# A two-helix minibinder against a DUF664 protein

The starting design is a 70-residue minibinder that lays two helices against a DUF664 domain-containing protein from Actinomycetes.

Target: MTHRHEDAPADEAGHGSEPSADDETRAMLLAWLGSKRRHVLAQVEAMTPEDRRTARLPSGWTPLGLVQHLTVDVERFWFAHTLAGEDVDLPEGYAGWQVAAVEDGGPHDQAVLDGYRHECVHSDEVATSLDLDDPPTRPAELPYSSLHEVLLHVLVETATHAGHLDAVRELADGGQRLVLDAPTQP

Starting binder: DREEREEFYLRQLDRYGDKLESILKDFDDYADSDGEGSEEELQALLRRFISFMRRFRRFLEIMWDDMFGR

Co-folded model of the target and the binder:
């Protein structure tokens, strides 16, 4: 992690010198989410370009498509769109899973992975600008009431997909990963 | 479902009200700090209030468009 929440040094030096329990809970959830985001990226980066685009389960998703799905249907949808109320482009249905056909897979793969990284940075900016109990700006089919509930949902979904990638990675090249991963300090 | 969306908006209005009360309390505490409050603390409180008002305005726009603009 190249950097953390340095944009608020006054909070650390100012009135109320100790972080609140809510601040600590938010930081812990973001650290766990960061751990699972890195888990996803590490598995896809370890695959060959060919494996990144191969569906190995009957459900038909590809590892690269899963990263794009996490980018637009999970990170952008919950943080930029739902919590922050931003006007953003969202795919319909399962379109977020579909990665465009390209002539040069290497640069395209990197663009998809970097798009996920970029969206995750924005998600962290949104999350750190809110208190844990702050309400979302928009309703959703899953009508969570606060940043806290959204963070739990996104963490669970990202961890679940990391597990899906673990299984697909093992099928593709025999690579294995432990099911437990420690969060990185913020 | 319109009833579920209306319940969401009413619940979030309550949460915005609670948040406003919390921010006002923090301003009261700053005012009562016997001159010990710093300019940095005041600026942080002001930024919280402005950010809250911008989010609340955006929420009201979204709610209005969803409930009455269709």
């Amino acid at each position: 992690m190249t950097h953390r929440h340095e944009d608020a040094p006054a909070d650390e030096a100012g009135h109320g010198s100790e972080p609140s329990a809510d601040d600590e809970t938010r930081a812990m959830l973001l650290a766990w989410l960061g751990s699972k985001r890195r888990h996803v990226l590490a598995q896809v980066e370890a695959m060959t370009p060919e494996d990144r685009r191969t569906a190995r389960l009957p459900s038909g998703w590809t590892p690269l498509g899963l990263v794009q799905h996490l980018t637009v249907d999970v990170e952008r949808f919950w943080f930029a769109h739902t919590l922050a109320g931003e006007d953003v482009d969202l795919p319909e249905g399962y379109a977020g899973w579909q990665v465009a056909a390209v002539e040069d897979g290497g640069p395209h793969d990197q663009a998809v992975l970097d798009g996920y990284r970029h969206e995750c940075v924005h998600s962290d900016e949104v999350a750190t600008s809110l208190d844990l109990d702050d309400p979302p700006t928009r309703p959703a089919e899953l009508p969570y009431s606060s940043l806290h509930e959204v963070l739990l949902h996104v963490l669970v979904e990202t961890a679940t997909h990391a597990g899906h990638l673990d299984a697909v990675r093992e099928l593709a090249d025999g690579g294995q990963r432990l099911v437990l991963d420690a969060p990185t300090q913020p | 479902d319109r009833e579920e969306r209306e319940e969401f908006y009413l619940r979030q209005l309550d949460r915005y009200g609670d948040k406003l009360e919390s921010i006002l309390k923090d301003f009261d505490d700053y005012a009562d700090s016997d001159g010990e409050g710093s300019e940095e603390e005041l600026q942080a409180l002001l930024r919280r209030f402005i950010s809250f008002m911008r989010r609340f305005r955006r929420f009201l726009e979204i709610m209005w468009d969803d409930m009455f603009g269709r």

Helix 1 follows the target's proline-rich loop around Pro135 and Pro139, while helix 2 meets Thr137 and reaches toward Asp87. Edited residues are the binder's, and residues numbered above 70 are always the target's. All structures and shifts in binding here are a computer model's estimates, not measurements.

## The proline-rich loop

Trial 1. Binder Gln12 and Arg15 both rest on Pro135, and Arg15 also hydrogen-bonds to the Ser145 backbone. What do Gln12Asn and Arg15Lys do together?

Prediction: The design binds more tightly and becomes the running best. Both Pro135 contacts and the hydrogen bond survive, and binder Phe8 gains contact with Thr137. Smaller side chains may let the helix settle closer, though neither edit can be credited alone.

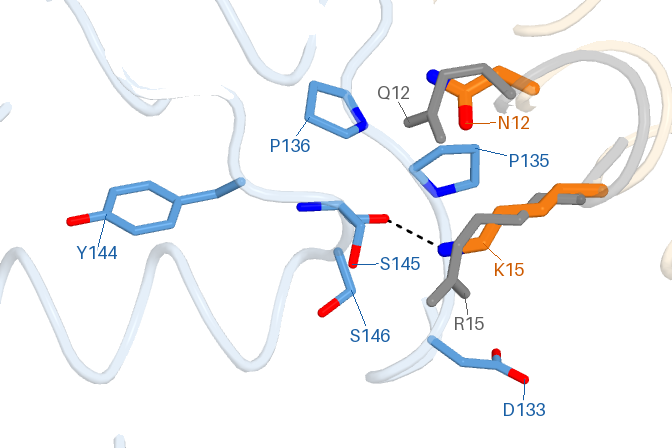
Gln12Asn and Arg15Lys near Pro135 and Ser145, with old side chains gray, new ones orange and target residues blue. Only one of the repeated predictions is pictured each time, with dashes for its possible hydrogen bonds; only those that persist from model to model count as bonds in the text.

Trial 2. Binder Phe59 lies against Thr137. How does Phe59Leu fare?

Prediction: Binding is weaker, so Phe59 stays. Leucine only grazes Thr137, probably lacking the ring's reach.

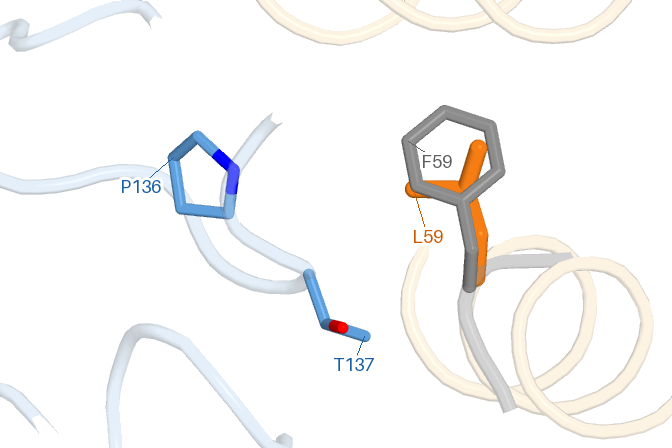
Phe59Leu beside Pro136 and Thr137.

Trial 3. Binder Phe8 covers the stretch from Pro136 to Pro139. What follows from Phe8Trp?

Prediction: Tryptophan gives tighter binding and is carried forward. It leaves Thr137 but reaches Pro143 and hydrogen-bonds to the backbone of Pro143 and Tyr144. Nearby, Asn12 bonds to Ser145 and Lys15 to the Asp133 backbone, while Lys19 loses a salt bridge to Asp133. The larger ring likely suits the flat proline surfaces, and it brings a hydrogen-bond donor that phenylalanine lacks.

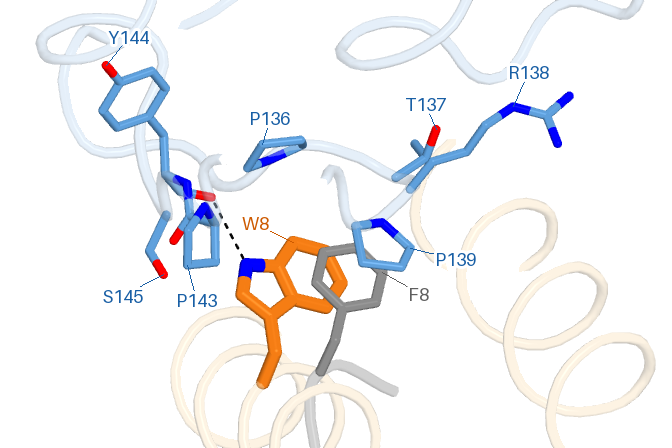
Phe8Trp among Pro136, Pro139, Pro143 and Tyr144.

Trial 4. Binder Tyr16 touches Pro135 and hydrogen-bonds to the Pro136 backbone, whereas Phe52 has no lasting target contact. What about Tyr16Phe with Phe52His?

Prediction: The pair binds more tightly, and both edits stay. Phe16 keeps Pro135, and His52 makes no stable contact. Binder Arg55 trades its Asp134 salt bridge for hydrogen bonds to Thr137 and the backbone of Leu83 and Pro135. Removing the hydroxyl may make room for this, but the edits are not separated.

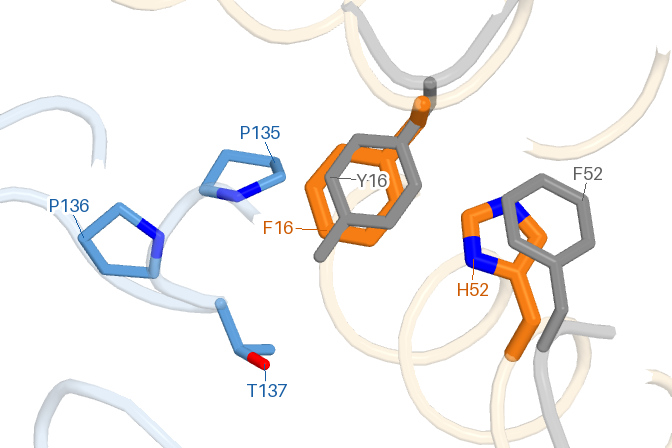
Tyr16Phe and Phe52His, with Pro135, Pro136 and Thr137.

## The loop and its acidic flanks

Trial 5. Binder Phe16 sits on Pro135, and Ile62 on Thr137 and Arg138. What happens with Phe16Val and Ile62Phe?

Prediction: This variant binds far more weakly and is dropped. Val16 scarcely reaches Pro135, while Phe62 adds contact with Gly85. Despite new polar contacts elsewhere, binder Arg58 loses Gly85 and Asp87, and Arg55 loses Leu83. Poor cover of the proline, crowding by the new ring, or both could be responsible.

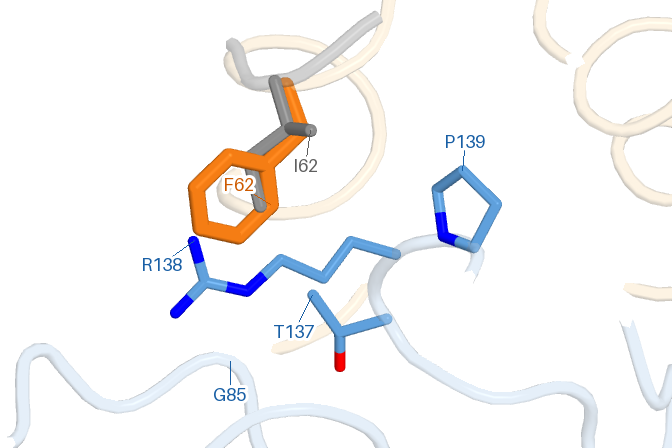
Ile62Phe near Gly85, Thr137 and Arg138.

Trial 6. Binder Asn12 and Lys15 both touch Pro135 and hydrogen-bond to Ser145, with Lys15 also bonding to the Asp133 backbone. What comes of Asn12Tyr and Lys15Tyr?

Prediction: Binding is much weaker, and neither edit is kept. Tyr12 bonds to the Pro136 backbone and Tyr15 to Asp134, but the binder shifts and the Ser145 bonds vanish. Trp8 slips off Pro136 and Arg138, and binder Arg5 off Pro139. The two rings together seem too bulky for the original fit.

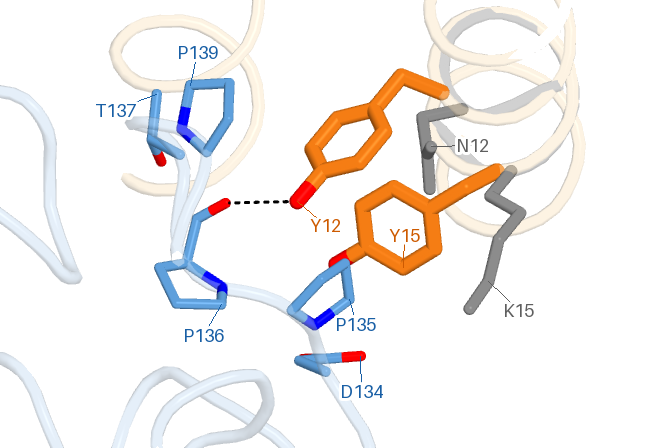
Asn12Tyr and Lys15Tyr near Asp134, Pro135 and Pro136, with the old binder overlaid on the new pose.

Trial 7. Binder Asn12 contacts Pro135 and Ser145, and Lys19 forms salt bridges with Asp131 and Asp134. How do Asn12Gln and Lys19Ser compare?

Prediction: They bind more weakly than the running best, which stands. Gln12 keeps the same partners, but Ser19 offers only a hydrogen bond to Asp134. Binder Arg48 picks up Asp131, while Arg5, Trp8 and Lys15 lose contacts. The missing positive charge is a plausible cause, and the longer glutamine may contribute.

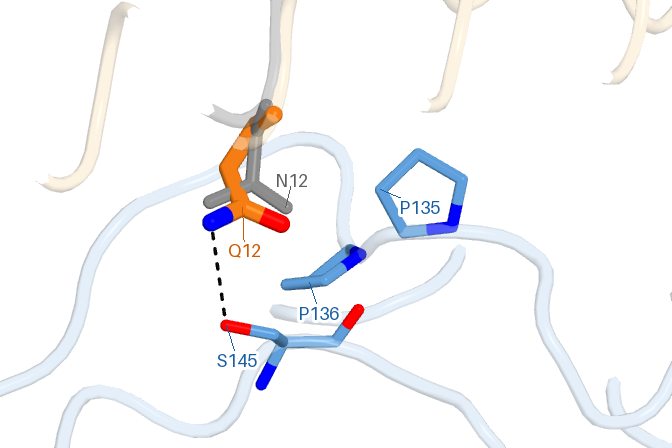
Asn12Gln beside Pro135 and Ser145.

Trial 8. Binder Arg58 pairs with Asp87, bonds to the Gly85 backbone and touches Thr137, close to the like-charged Arg138. Phe49 has no regular target contact. What is the effect of Phe49Leu with Arg58Lys?

Prediction: Tighter binding makes this the running best. Lys58 gives up Gly85 but keeps Asp87 and Thr137, still near Arg138, and Leu49 stays off the target. Arg55 gains Ala84 as Ile62 leaves Thr137. These small exchanges do not clearly explain the gain or show which edit supplies it.

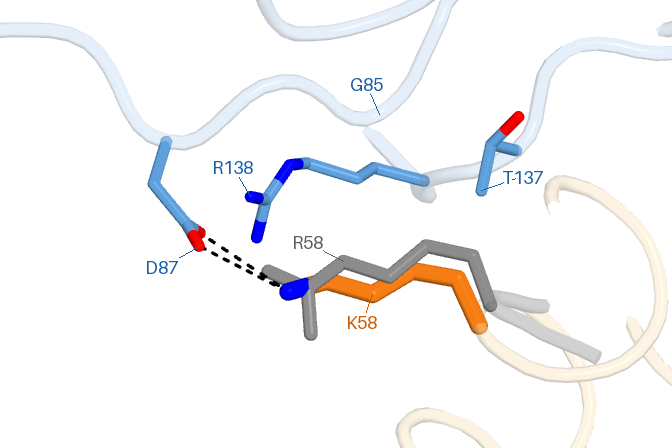
Arg58Lys with Gly85, Asp87, Thr137 and Arg138.

## The periphery and the contact face

Trial 9. Neither Asp32 nor Phe56 of the binder consistently touches the target. What do Asp32Glu and Phe56Tyr change?

Prediction: The design binds more weakly and is set aside. Neither new residue makes a lasting contact, so the interface offers no explanation.

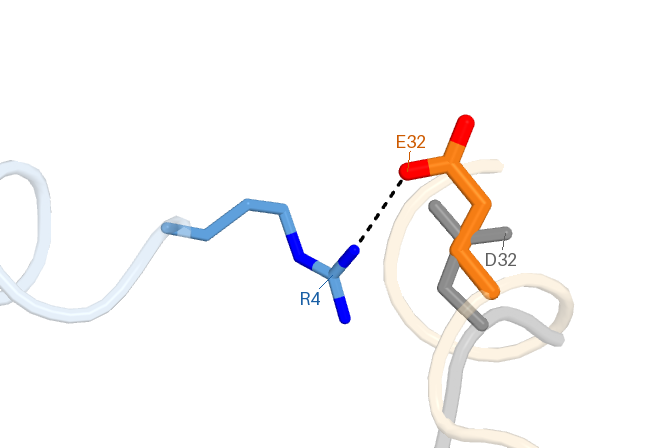
Asp32Glu with the target's Arg4.

Trial 10. Arg70, at the binder's tail, has no stable target partner. How does Arg70Asn fare?

Prediction: Binding is about the same, and the edit is not adopted. Asparagine finds no partner either, probably being too far from the target.

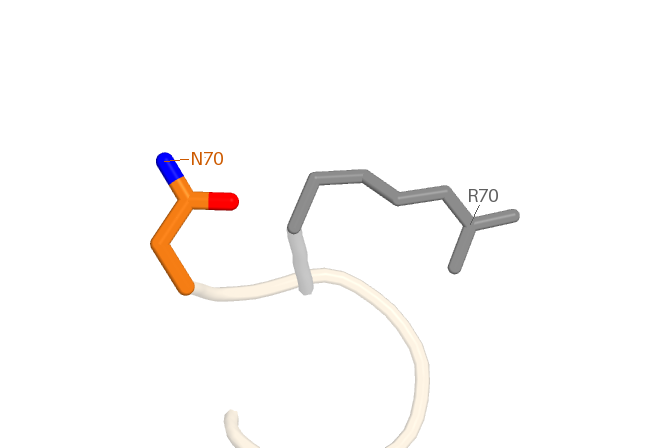
Arg70Asn, with no target residue close enough to draw.

Trial 11. Binder Phe16 rests on Pro135, while Glu41 makes no lasting target contact. What follows from Phe16Tyr with Glu41Phe?

Prediction: The result is much weaker binding, so both are discarded. Tyr16 restores the Pro136 backbone bond, Lys58 bonds to Gly85 and Ile62 regains Thr137, though Arg55 loses Ala84. Phe41 stays clear of the target. This agrees with trial 4 in suggesting that the hydroxyl is unhelpful, but swapping a charge for a greasy ring at 41 could also be costly.

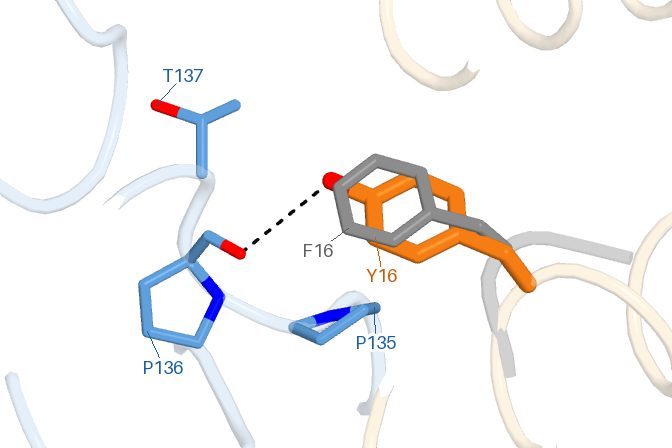
Phe16Tyr beside Pro135, Pro136 and Thr137.

Trial 12. Binder Arg11 hydrogen-bonds to Ser145, and Asp65 has no regular partner on the target. What about Arg11Lys and Asp65Glu?

Prediction: Binding hardly changes, and the running best stands. Lys11 touches Ser145 without the hydrogen bond, and Glu65 makes no stable contact. That bond appears dispensable.

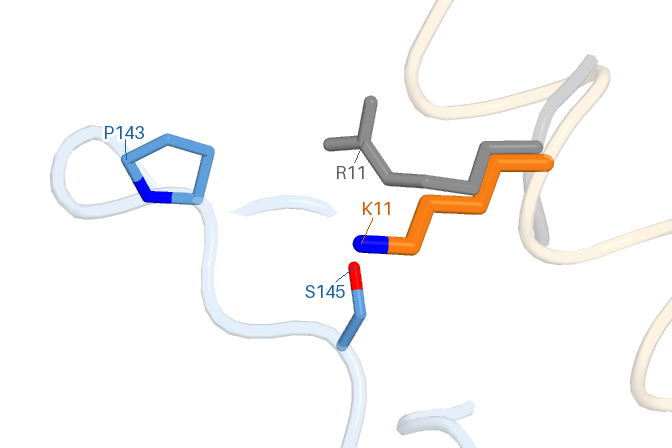
Arg11Lys near Pro143 and Ser145.

Trial 13. Binder Arg11 still bonds to Ser145, while Arg48 lacks a lasting target contact. What happens with Arg11Glu and Arg48Lys?

Prediction: The variant binds about as tightly and is not kept. Glu11 just brushes Ser145, Lys48 forms a salt bridge with Asp131, and Lys15 loses its Asp133 bond. Position 11 again looks tolerant, although gains and losses may be cancelling.

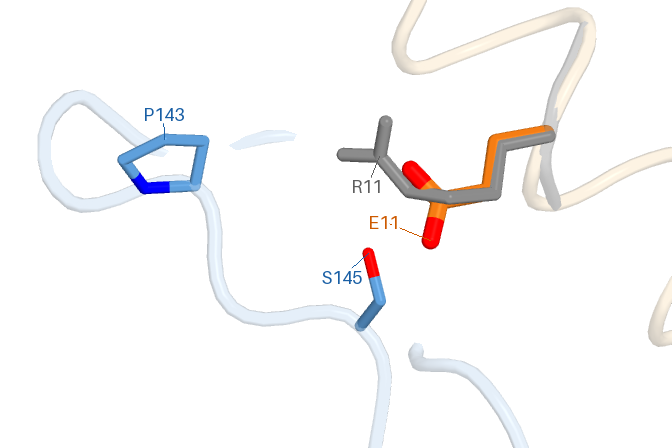
Arg11Glu near Pro143 and Ser145.

Trial 14. Binder Arg55 hydrogen-bonds to Thr137 and the backbone of Leu83 and Pro135, and touches Ala84 and Leu130. Ile62 lies against Arg138 and Pro139. What comes of Arg55Ser with Ile62Leu?

Prediction: Binding is far weaker, and both edits are dropped. Ser55 retains only the Thr137 bond, Leu62 loses Pro139, and Lys15 lets go of Asp133. Serine is probably too short to link the separate target segments that arginine spans, though Leu62 may share the blame.

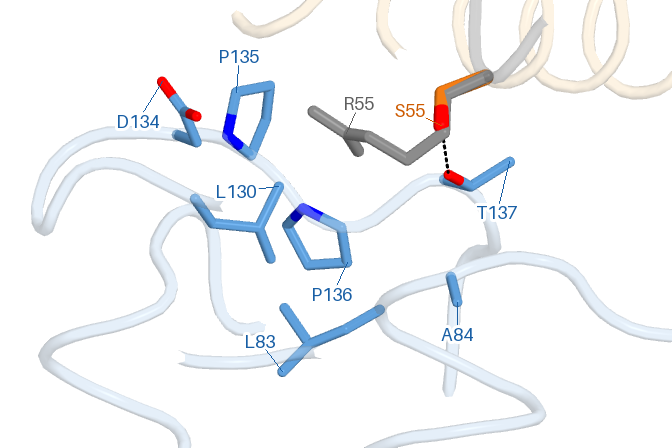
Arg55Ser among Leu83, Ala84, Leu130, Pro135 and Thr137.

Trial 15. Binder Glu4 has no consistent target contact. What does Glu4Ala do?

Prediction: Binding is essentially unchanged, so Glu4 stays. Alanine also remains off the target, which likely explains the indifference.

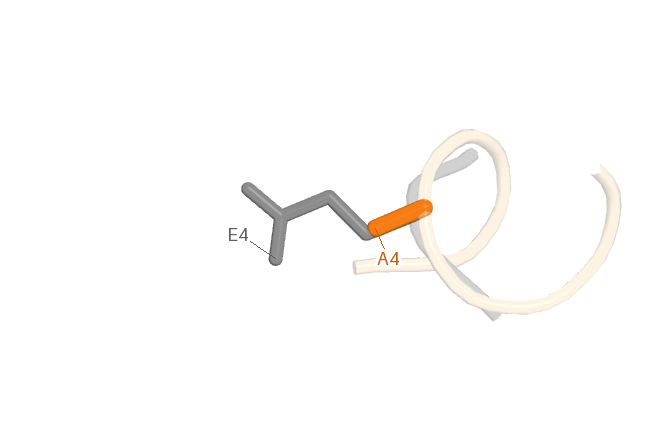
Glu4Ala, with no target residue within drawing range.

## The whole interface

The best design is that of trial 8, predicted to bind far more tightly than the start, with a confidently modelled interface. It carries Phe8Trp, Gln12Asn, Arg15Lys, Tyr16Phe, Phe49Leu, Phe52His and Arg58Lys.

Final binder: DREEREEWYLRNLDKFGDKLESILKDFDDYADSDGEGSEEELQALLRRLISHMRRFRKFLEIMWDDMFGR

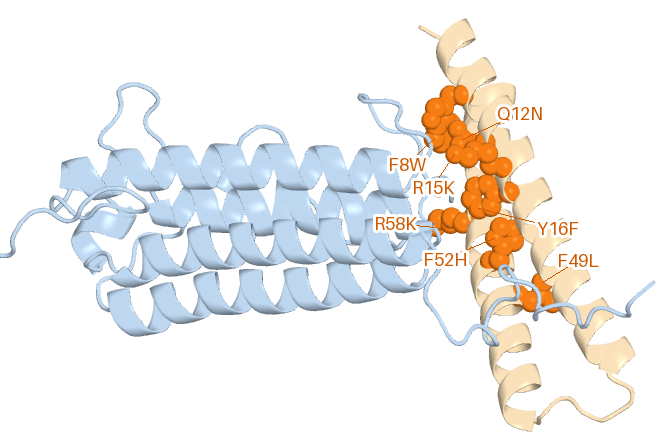
The final complex, with the target pale blue, the binder pale orange and side chains that differ from the start as orange spheres.

The predictions favor aromatic cover for the target's loop: tryptophan at binder position 8, across the prolines and bonded to the backbone, and phenylalanine at 59 against Thr137. Single edits support both choices.

The other preferences rest on paired edits. Around Pro135 and Ser145, they are phenylalanine at 16, a compact asparagine at 12 and a flexible lysine at 15. Lysines at 19 and 58 meet the target's aspartates, a long arginine at 55 links Leu83 to the loop, and isoleucine at 62 fits against Arg138 and Pro139.

The predictions argue against paired tyrosines at 12 and 15, small side chains at 16, 19 or 55, and leucine at 59. Positions 4, 11 and 70 appear tolerant, but edits away from the interface are not always harmless, and an added hydrogen bond is no guarantee of tighter predicted binding.